# Designing a minibinder against a Vibrio flagellar brake protein

The target is a flagellar brake protein from Vibrio: MPITEDAIEELVTLLHPGTKLSATIHFGPDDRYLFSTSYIGCKPGQFLIIDLPPKAKEALIIRKLSNTEIVVRAITNTKLGHIVAFKSTIIVKASTPSALLFLRPPTHFASKPVRQHERHSMDIPAEVKSNDVAYSGRLIDFSASGCAIYIAGENELSSNSVIEVQSDLSDYLPEGVKFSIVNIVKERGGHKLGIKFSDTIEINDELKQALVEHAYLSSRY

The starting binder has 64 residues: SDNMTAQELRDLLISELERYVKEVKDEGKKEAAQMFIDYIKDDTYDKEELENIRSAMIEILPGI

The predicted pose of the binder on its target:
């Protein structure tokens, strides 16, 4: 795990209510219980709250939980996709209005981003050209290192191929940047292309403004 | 592994996770593995990003 020593305030910015968690309660050297759950929320400086699903509740019914060690891990849905881990202890199991575990705030946590560059969501027209065949699609995200384009229907595109991409963002890219498909994901009636740039590009002020505008237009309402 | 494309690595990770879900008996392990399957399937990732996800799999899923 990354070696970041961060305050609890930073941890709660990475965990949103509903974030899926992997929790392990440690009762002893070979005595542990692993379960999946969800992050519920926190009261800053006092506790974190996680769900106690029915199967976990039943499995733990005869166990002492207070002051017992718990390790929590998650992959968050932040723009960089953080891998997060922390160790804490259980304060109490609450049964009403539903089964919950209250955890002491950890003093430290580890985090590591999955991505190096933020992805900016959007929905603008794009054209992909490969071997003199043009495909109409939609640019659905963009970062300093790559983008994703959805193309409906069948196509003959392949991973590891170099392609041409045209969109309203093309004028902001430096000359000579090449685009390669790094993976193709089948998605309801079409394909999502993961595209990597030959070089990490600079996000200058003009490009920043374009990214913000397109993200805003795609997210209205 | 060192010569794998991002597409090949993505497909490998999903295949290994699906095998893990089928073979392990512990429901908590199944659910944790399904979390990774859903995460990988939800977006496109380049090879470096997939390697970061793979590192998390090894750390979180015993015996994978």
């Amino acid at each position: 795990m990354p070696i970041t020593e961060d305050a609890i305030e930073e941890l709660v910015t990475l965990l949103h209510p509903g974030t899926k968690l992997s929790a392990t309660i440690h009762f002893g050297p070979d005595d542990r219980y692993l379960f999946s759950t969800s992050y519920i929320g926190c009261k800053p400086g006092q506790f974190l709250i996680i769900d106690l699903p029915p199967k976990a509740k039943e499995a733990l019914i005869i166990r002492k939980l207070s002051n017992t060690e718990i390790v929590v891990r998650a992959i968050t849905n932040t723009k960089l996709g953080h891998i997060v881990a922390f160790k804490s202890t259980i304060i109490v199991k609450a049964s009403t209005p539903s089964a919950l575990l209250f955890l002491r705030p950890p003093t430290h946590f580890a985090s590591k981003p999955v991505r190096q560059h933020e992805r900016h969501s959007m929905d603008i027209p794009a054209e992909v050209k490969s071997n003199d065949v043009a495909y109409s699609g939609r640019l659905i995200d963009f970062s300093a290192s790559g983008c994703a384009i959805y193309i409906a229907g069948e196509n003959e595109l392949s991973s590891n191929s170099v392609i041409e991409v045209q969109s309203d963002l093309s004028d902001y890219l430096p000359e000579g940047v090449k685009f390669s498909i790094v993976n193709i994901v089948k998605e309801r009636g079409g394909h999502k292309l993961g595209i990597k740039f030959s070089d990490t590009i600079e996000i200058n002020d003009e490009l920043k403004q374009a990214l913000v505008e397109h993200a805003y237009l795609s997210s209205r309402y | 592994s060192d010569n794998m494309t991002a597409q090949e690595l993505r497909d490998l990770l999903i295949s290994e996770l699906e095998r893990y879900v089928k073979e392990v008996k512990d429901e908590g392990k199944k659910e944790a593995a399904q979390m990774f399957i859903d995460y990988i399937k939800d977006d496109t990732y380049d090879k470096e990003e997939l390697e970061n996800i793979r590192s998390a799999m090894i750390e979180i899923l015993p015996g994978i």

The site consists mostly of target strands. Binder helices 2 and 3 face the area around target R73, I75 and I83, the loop between them lies beside the basic target residues R115, R119 and K192, and helix 1 meets the target strand from V182 to V185. All structures and binding outcomes described here are computed, not measured.

Each step is compared with the baseline, the best design so far. Residues belong to the binder unless marked as the target's.

## The outer helices and the charged loop

Problem 1. Q7 hydrogen-bonds to the backbone of target V182 and I184, E27 grazes target K55, and N52 hydrogen-bonds to target K112 and V114. What happens to predicted binding if we go with Q7N, E27Y and N52W?

Solution. Predicted binding gets much weaker, and the baseline stays. No reliable bound arrangement emerges. Shortening Q7 or enlarging N52 may break hydrogen bonds, but neither effect is isolated.

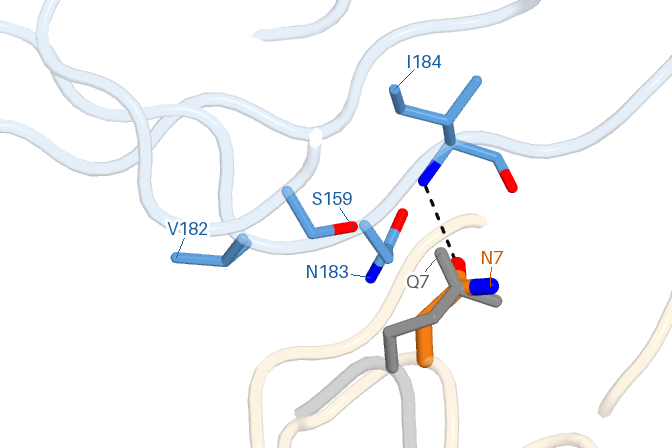
Q7N beside target S159, V182, N183 and I184, with the old side chain gray, the new one orange and target residues blue. In every panel, a dashed line is a polar contact in that particular model; some don't hold up in repeat predictions, and the text doesn't count them.

Problem 2. A6 rests on target V182, while D43 and E49 both form salt bridges with target R115 and R119. Do A6T, D43N and E49G leave modelled binding intact?

Solution. No, they are predicted to impair it severely and are dropped. The binder cannot be placed with confidence. Removing acids that face arginines is a plausible cause, and glycine may also destabilize helix 3.

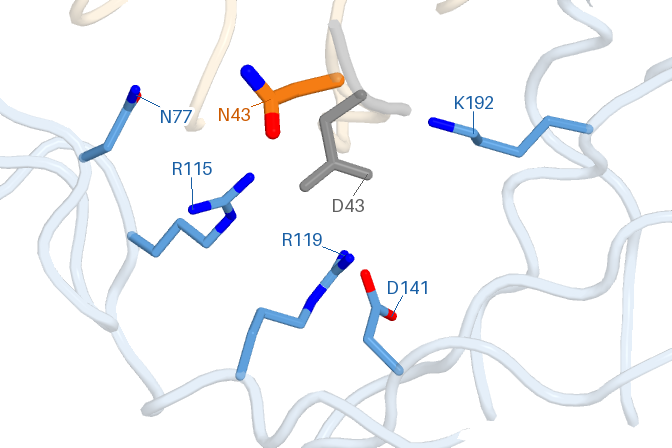
D43N among target R115, R119, D141 and K192.

## The face of helices 2 and 3

Problem 3. I60, in helix 3, lies against target R73. Could I60F cost the binder some of its predicted grip?

Solution. No, the modelled grip tightens, and I60F joins the baseline. F60 keeps the contact with target R73 and adds target A74 and I83. The broad ring probably covers this largely nonpolar patch better than isoleucine does.

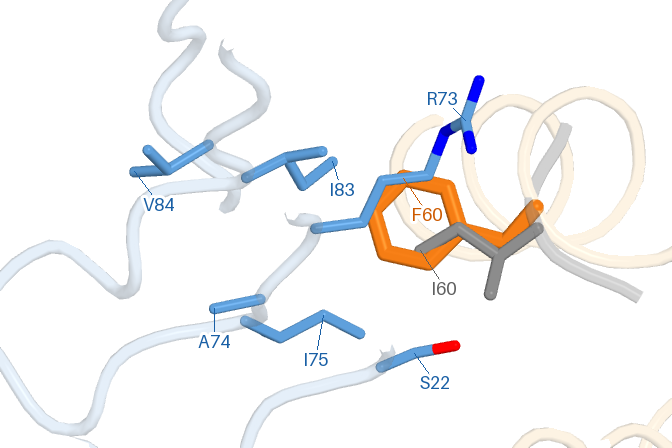
I60F with target R73, A74, I75 and I83.

Problem 4. K29 touches target L34, Y45 lies on target V114 and R115, and F60 covers target R73, A74 and I83. How would K29L, Y45F and F60I change the interaction?

Solution. They would weaken it, by prediction, so none is kept. F45 preserves the tyrosine's contacts, but L29 has no lasting partner and I60 retains only target R73. Undoing the previous step likely explains at least part of the decline.

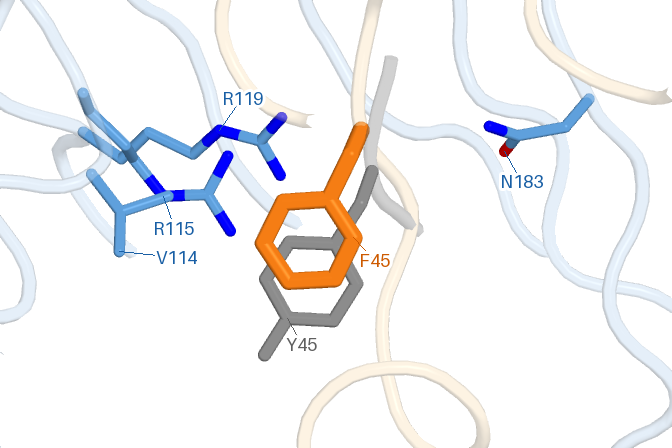
Y45F near target V114, R115, R119 and N183.

Problem 5. Along helix 2, G28 skims target L34 and F35, A32 skims target S22 and S36, and Y39 rests on target I75. Is the combination of G28V, A32T and Y39V an upgrade?

Solution. No, it is a large predicted downgrade and is discarded. V28 settles onto target L34 and F35 and V39 still meets target I75, but K29 loses target L34 and E31 loses a hydrogen bond to target S36. All three new residues are beta-branched, which may strain the helix.

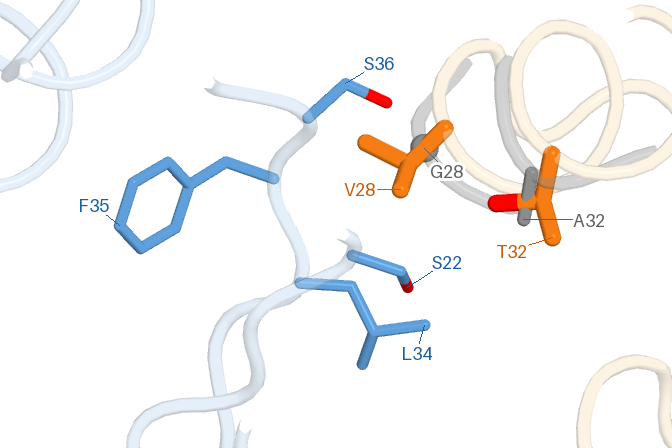
G28V and A32T facing target S22, L34, F35 and S36.

Problem 6. In helix 3, N52 hydrogen-bonds to target K112 and V114, I53 touches target V114, and F60 covers target R73, A74 and I83. What happens with N52A, I53L and F60Y?

Solution. Computed binding gets weaker, and the baseline holds. L53 keeps its contact, while Y60 trades target A74 for a hydrogen bond to the backbone of target V84. Losing the N52 hydrogen bonds may outweigh that gain, though the causes cannot be separated.

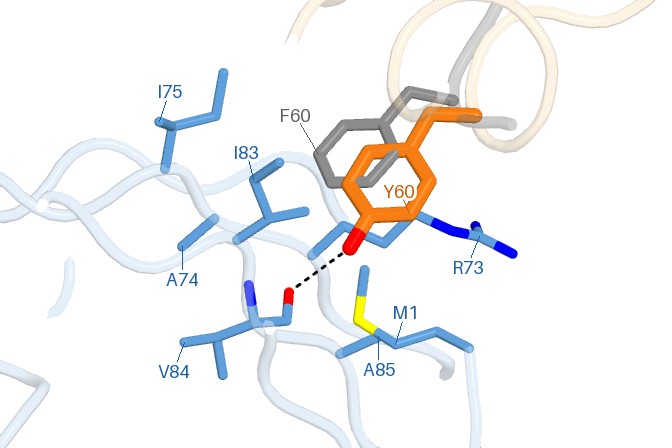
F60Y with target R73, A74, I83 and V84.

## Around the loop between helices 2 and 3

Problem 7. E48, early in helix 3, hydrogen-bonds to target Q116. Does E48D leave predicted binding intact?

Solution. Yes, the prediction is essentially untouched, and the baseline keeps E48. The shorter aspartate has no stable target contact, suggesting that this hydrogen bond contributes little.

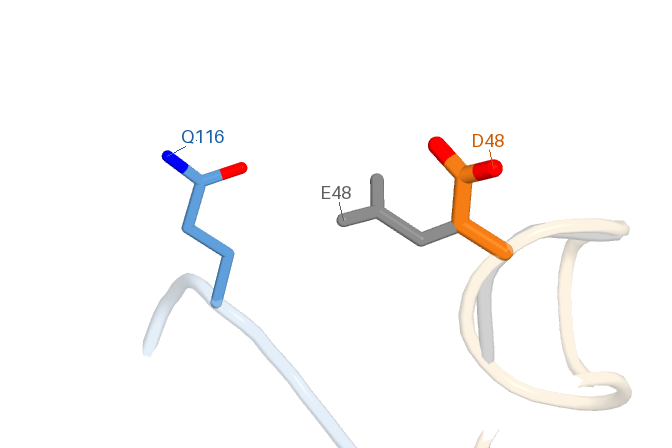
E48D beside target Q116.

Problem 8. In the loop, Y45 lies on target V114 and R115, and its backbone hydrogen-bonds to target N183. Could Y45F alone cost some modelled grip?

Solution. No, the predicted grip stays about as before, and Y45 remains. F45 makes the same contacts, so the hydroxyl appears dispensable.

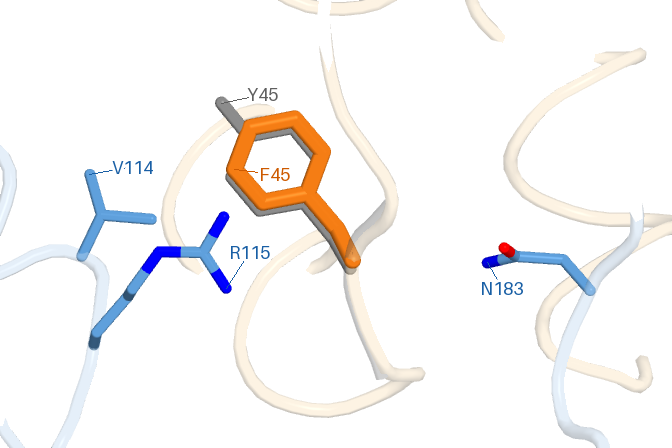
Y45F against target V114, R115 and N183.

## Helix 2 and the loop after it

Problem 9. K29, near the start of helix 2, leans on target L34. How would K29N change the interaction?

Solution. It is expected to weaken it and is not adopted. N29 only brushes target L34, and F60 loses target A74. In this baseline, lysine's long hydrocarbon stem probably suits the leucine better than a short amide.

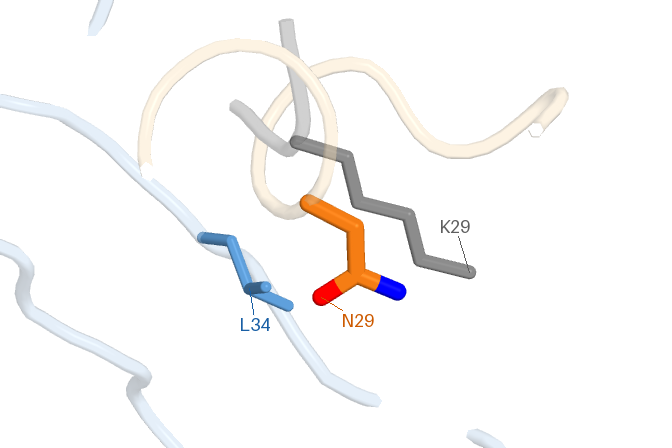
K29N next to target L34.

Problem 10. Y39 rests on target I75, and T44 nestles against target N183, V185, K192 and G194. Is Y39M with T44H an upgrade?

Solution. No, the pair is a steep computed downgrade and is left behind. M39 still touches target I75, but H44 leaves the threonine's niche for target R119, D141 and A148. Despite its new hydrogen bonds, histidine may be too bulky here, and losing the Y39 ring could also matter.

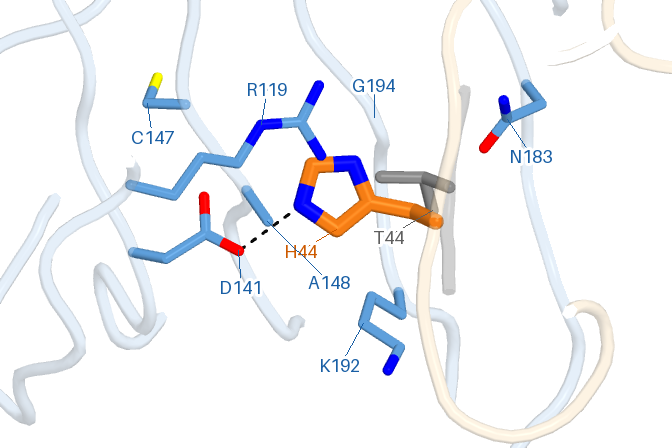
T44H among target R119, D141, A148, N183, K192 and G194.

Problem 11. S15 in helix 1 has no lasting target contact, K29 leans on target L34, and A32 skims target S22 and S36. What happens if we go with S15K, K29N and A32F?

Solution. Predicted binding improves, and all three enter the baseline. F32 lies across target R73, A74, I75 and I83, while N29 and the G28 backbone hydrogen-bond to target R73. K15 finds no partner. The added nonpolar packing plausibly helps, and K29N, unfavorable alone, takes on a different role in this company.

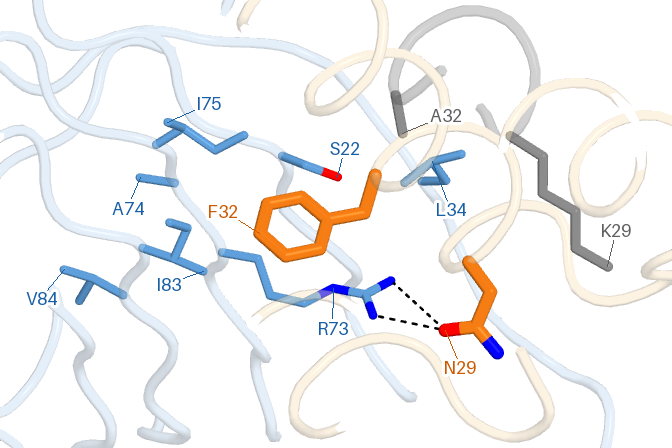
A32F and K29N with target L34, R73, A74, I75 and I83.

## Charged contacts and the nonpolar patch

Problem 12. S55, in helix 3, just reaches target K112. Does S55E leave computed binding intact?

Solution. Yes, predicted binding is essentially unchanged, and S55 stays. E55 forms a salt bridge with target K112, but E59 loses its own, so one acid apparently just replaces another.

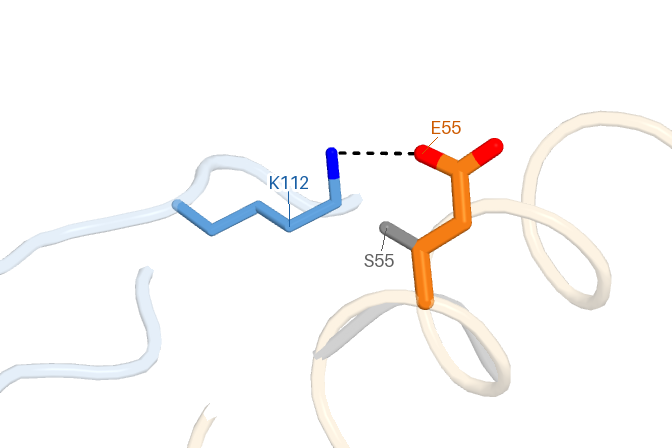
S55E beside target K112.

Problem 13. D26 pairs with target R32, E49 pairs with target R115 and R119, and F60 now sits on target I83, A85 and A110. Could D26G, E49L and F60R cost some predicted grip?

Solution. Yes, the modelled grip loosens greatly, and the baseline stands. There is no trustworthy complex to inspect. Removing acidic partners of target arginines and putting a charge on a nonpolar patch could each contribute.

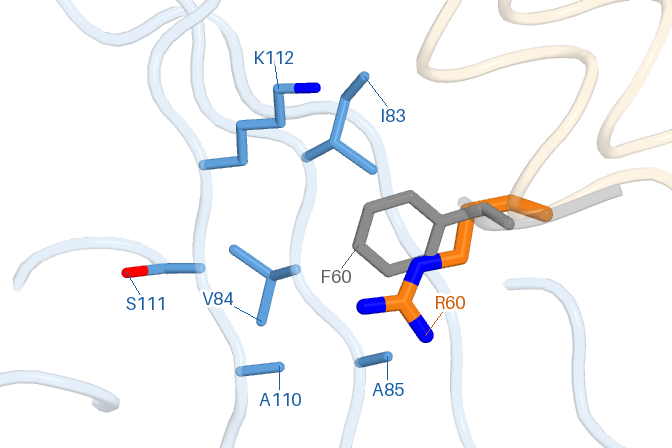
F60R near target I83, A85, A110 and K112.

Problem 14. D26, in the loop before helix 2, forms a salt bridge with target R32. How would D26E change the interaction?

Solution. By prediction it likely wouldn't, so D26 is retained. E26 makes the same bridge, presumably because the flexible arginine accommodates either length of acid.

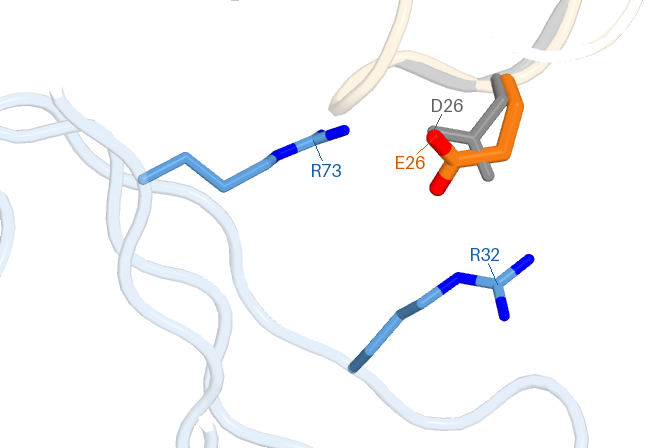
D26E with target R32 and R73.

Problem 15. F32 covers target R73, A74, I75 and I83. Is F32N an upgrade?

Solution. No, it is a major predicted downgrade, and F32 stays. N32 leaves the patch and hydrogen-bonds to target S22, while G28 and N29 lose their bonds to target R73. This single substitution suggests that the ring both buries nonpolar surface and holds its neighbors in position.

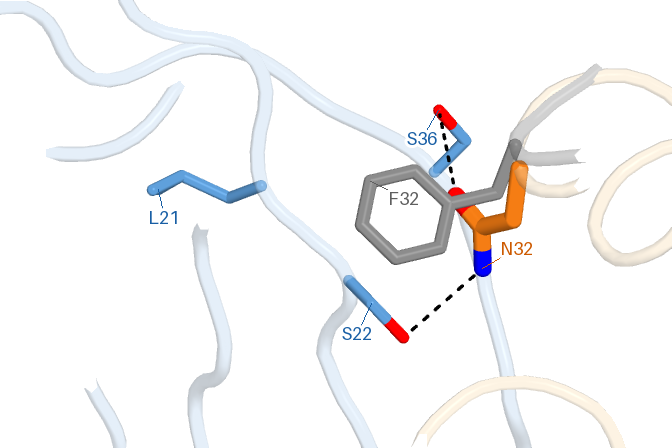
F32N near target L21, S22 and S36, with the old binder laid onto the new pose.

## The arginine loop and the flanking strands

Problem 16. R10 grazes target V185, while E49 lies against target V114 and forms salt bridges with target R115 and R119. What happens with R10K and E49Y?

Solution. Modelled binding gets far weaker, and neither is kept. K10 makes only glancing contact, and Q7 loses its hydrogen bonds to the target strand. Y49 still touches target V114 and R115 but forms no salt bridges. The missing charge is a likely cause, though it is not tested alone.

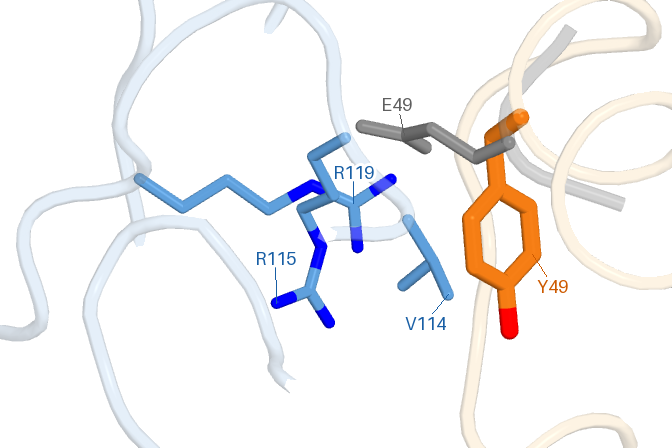
E49Y facing target V114, R115 and R119.

Problem 17. E27 lightly touches target L34, and Y45 lies on target V114 and R115 with its backbone bonded to target N183. Do E27D and Y45F leave predicted binding intact?

Solution. Yes, and they are predicted to improve it, so both join the baseline. Each new residue keeps its predecessor's contacts, and the mixed shifts elsewhere do not explain the gain. Y45F is neutral alone on an earlier baseline and E27D is never tried alone, so neither can take the credit.

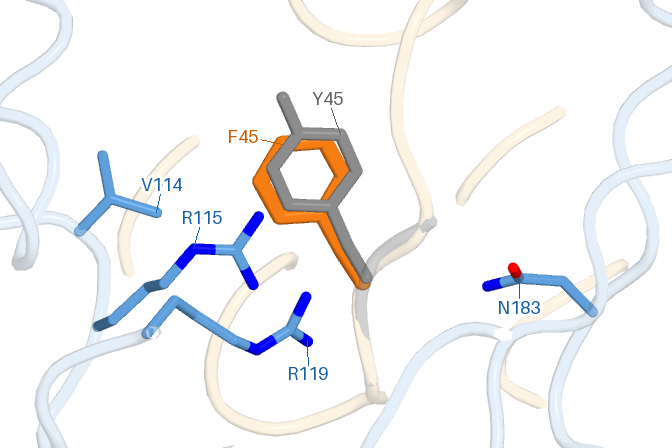
Y45F alongside target V114, R115, R119 and N183.

Problem 18. F60 rests on target I83, A85, A110 and S111. Could F60W cost the binder some of its computed grip?

Solution. Yes, the predicted grip loosens sharply, and F60 remains. W60 exchanges target A85 for target V84 and its backbone hydrogen-bonds to target R73, but F32 loses target I83. The larger ring probably disturbs the patch that the two aromatic residues share.

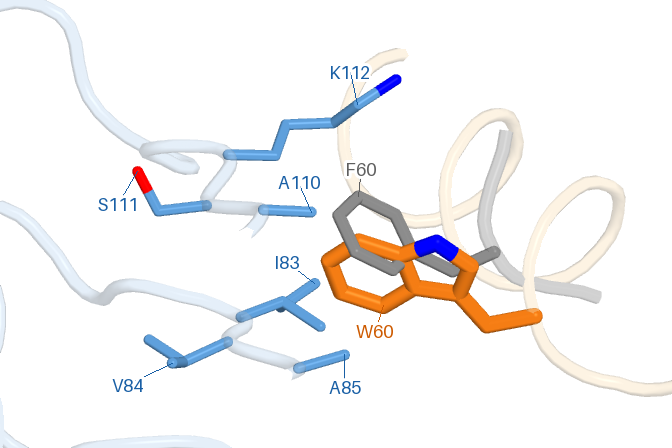
F60W with target I83, V84, A85, A110 and S111.

## The whole interface

The best design is the baseline from step 17, carrying S15K, E27D, K29N, A32F, Y45F and I60F. Its interface is confidently modelled, and it is predicted to bind far better than the start.

Its sequence is: SDNMTAQELRDLLIKELERYVKEVKDDGNKEFAQMFIDYIKDDTFDKEELENIRSAMIEFLPGI

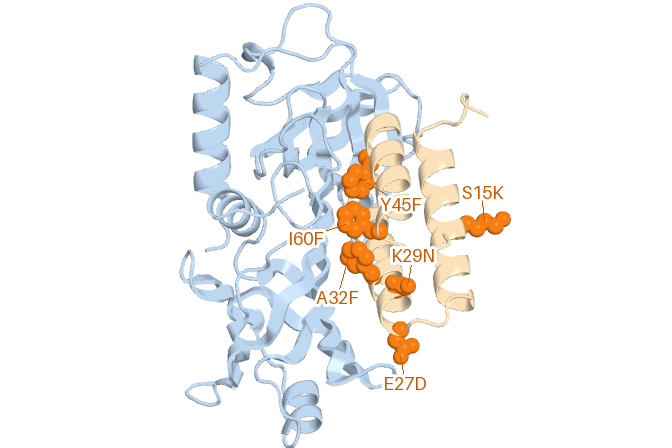
The final complex, with the target pale blue, the binder pale orange and the side chains that differ from the start as orange spheres.

The predictions most clearly favor phenylalanine at binder positions 32 and 60, covering the nonpolar patch around target I75, I83 and A85. They disfavor a small polar residue such as asparagine at 32. Size appears to matter at 60, where isoleucine does worse and tryptophan much worse. Position 29 depends on its surroundings: lysine is preferred to asparagine alongside A32, whereas asparagine hydrogen-bonds to target R73 alongside F32.

Near target R115 and R119, the predictions favor keeping acids at 43 and 49, a compact threonine at 44 and either phenylalanine or tyrosine at 45. Designs that replace Q7, Y39 or N52, or load helix 2 with beta-branched residues, also fare worse. Apart from position 45, these preferences rest on combined substitutions and are less certain. The polar changes tried at 26, 48 and 55 make little difference on their own, so the predictions favor preserving the aromatic packing and the acids facing target R115 and R119 over adding polar contacts elsewhere.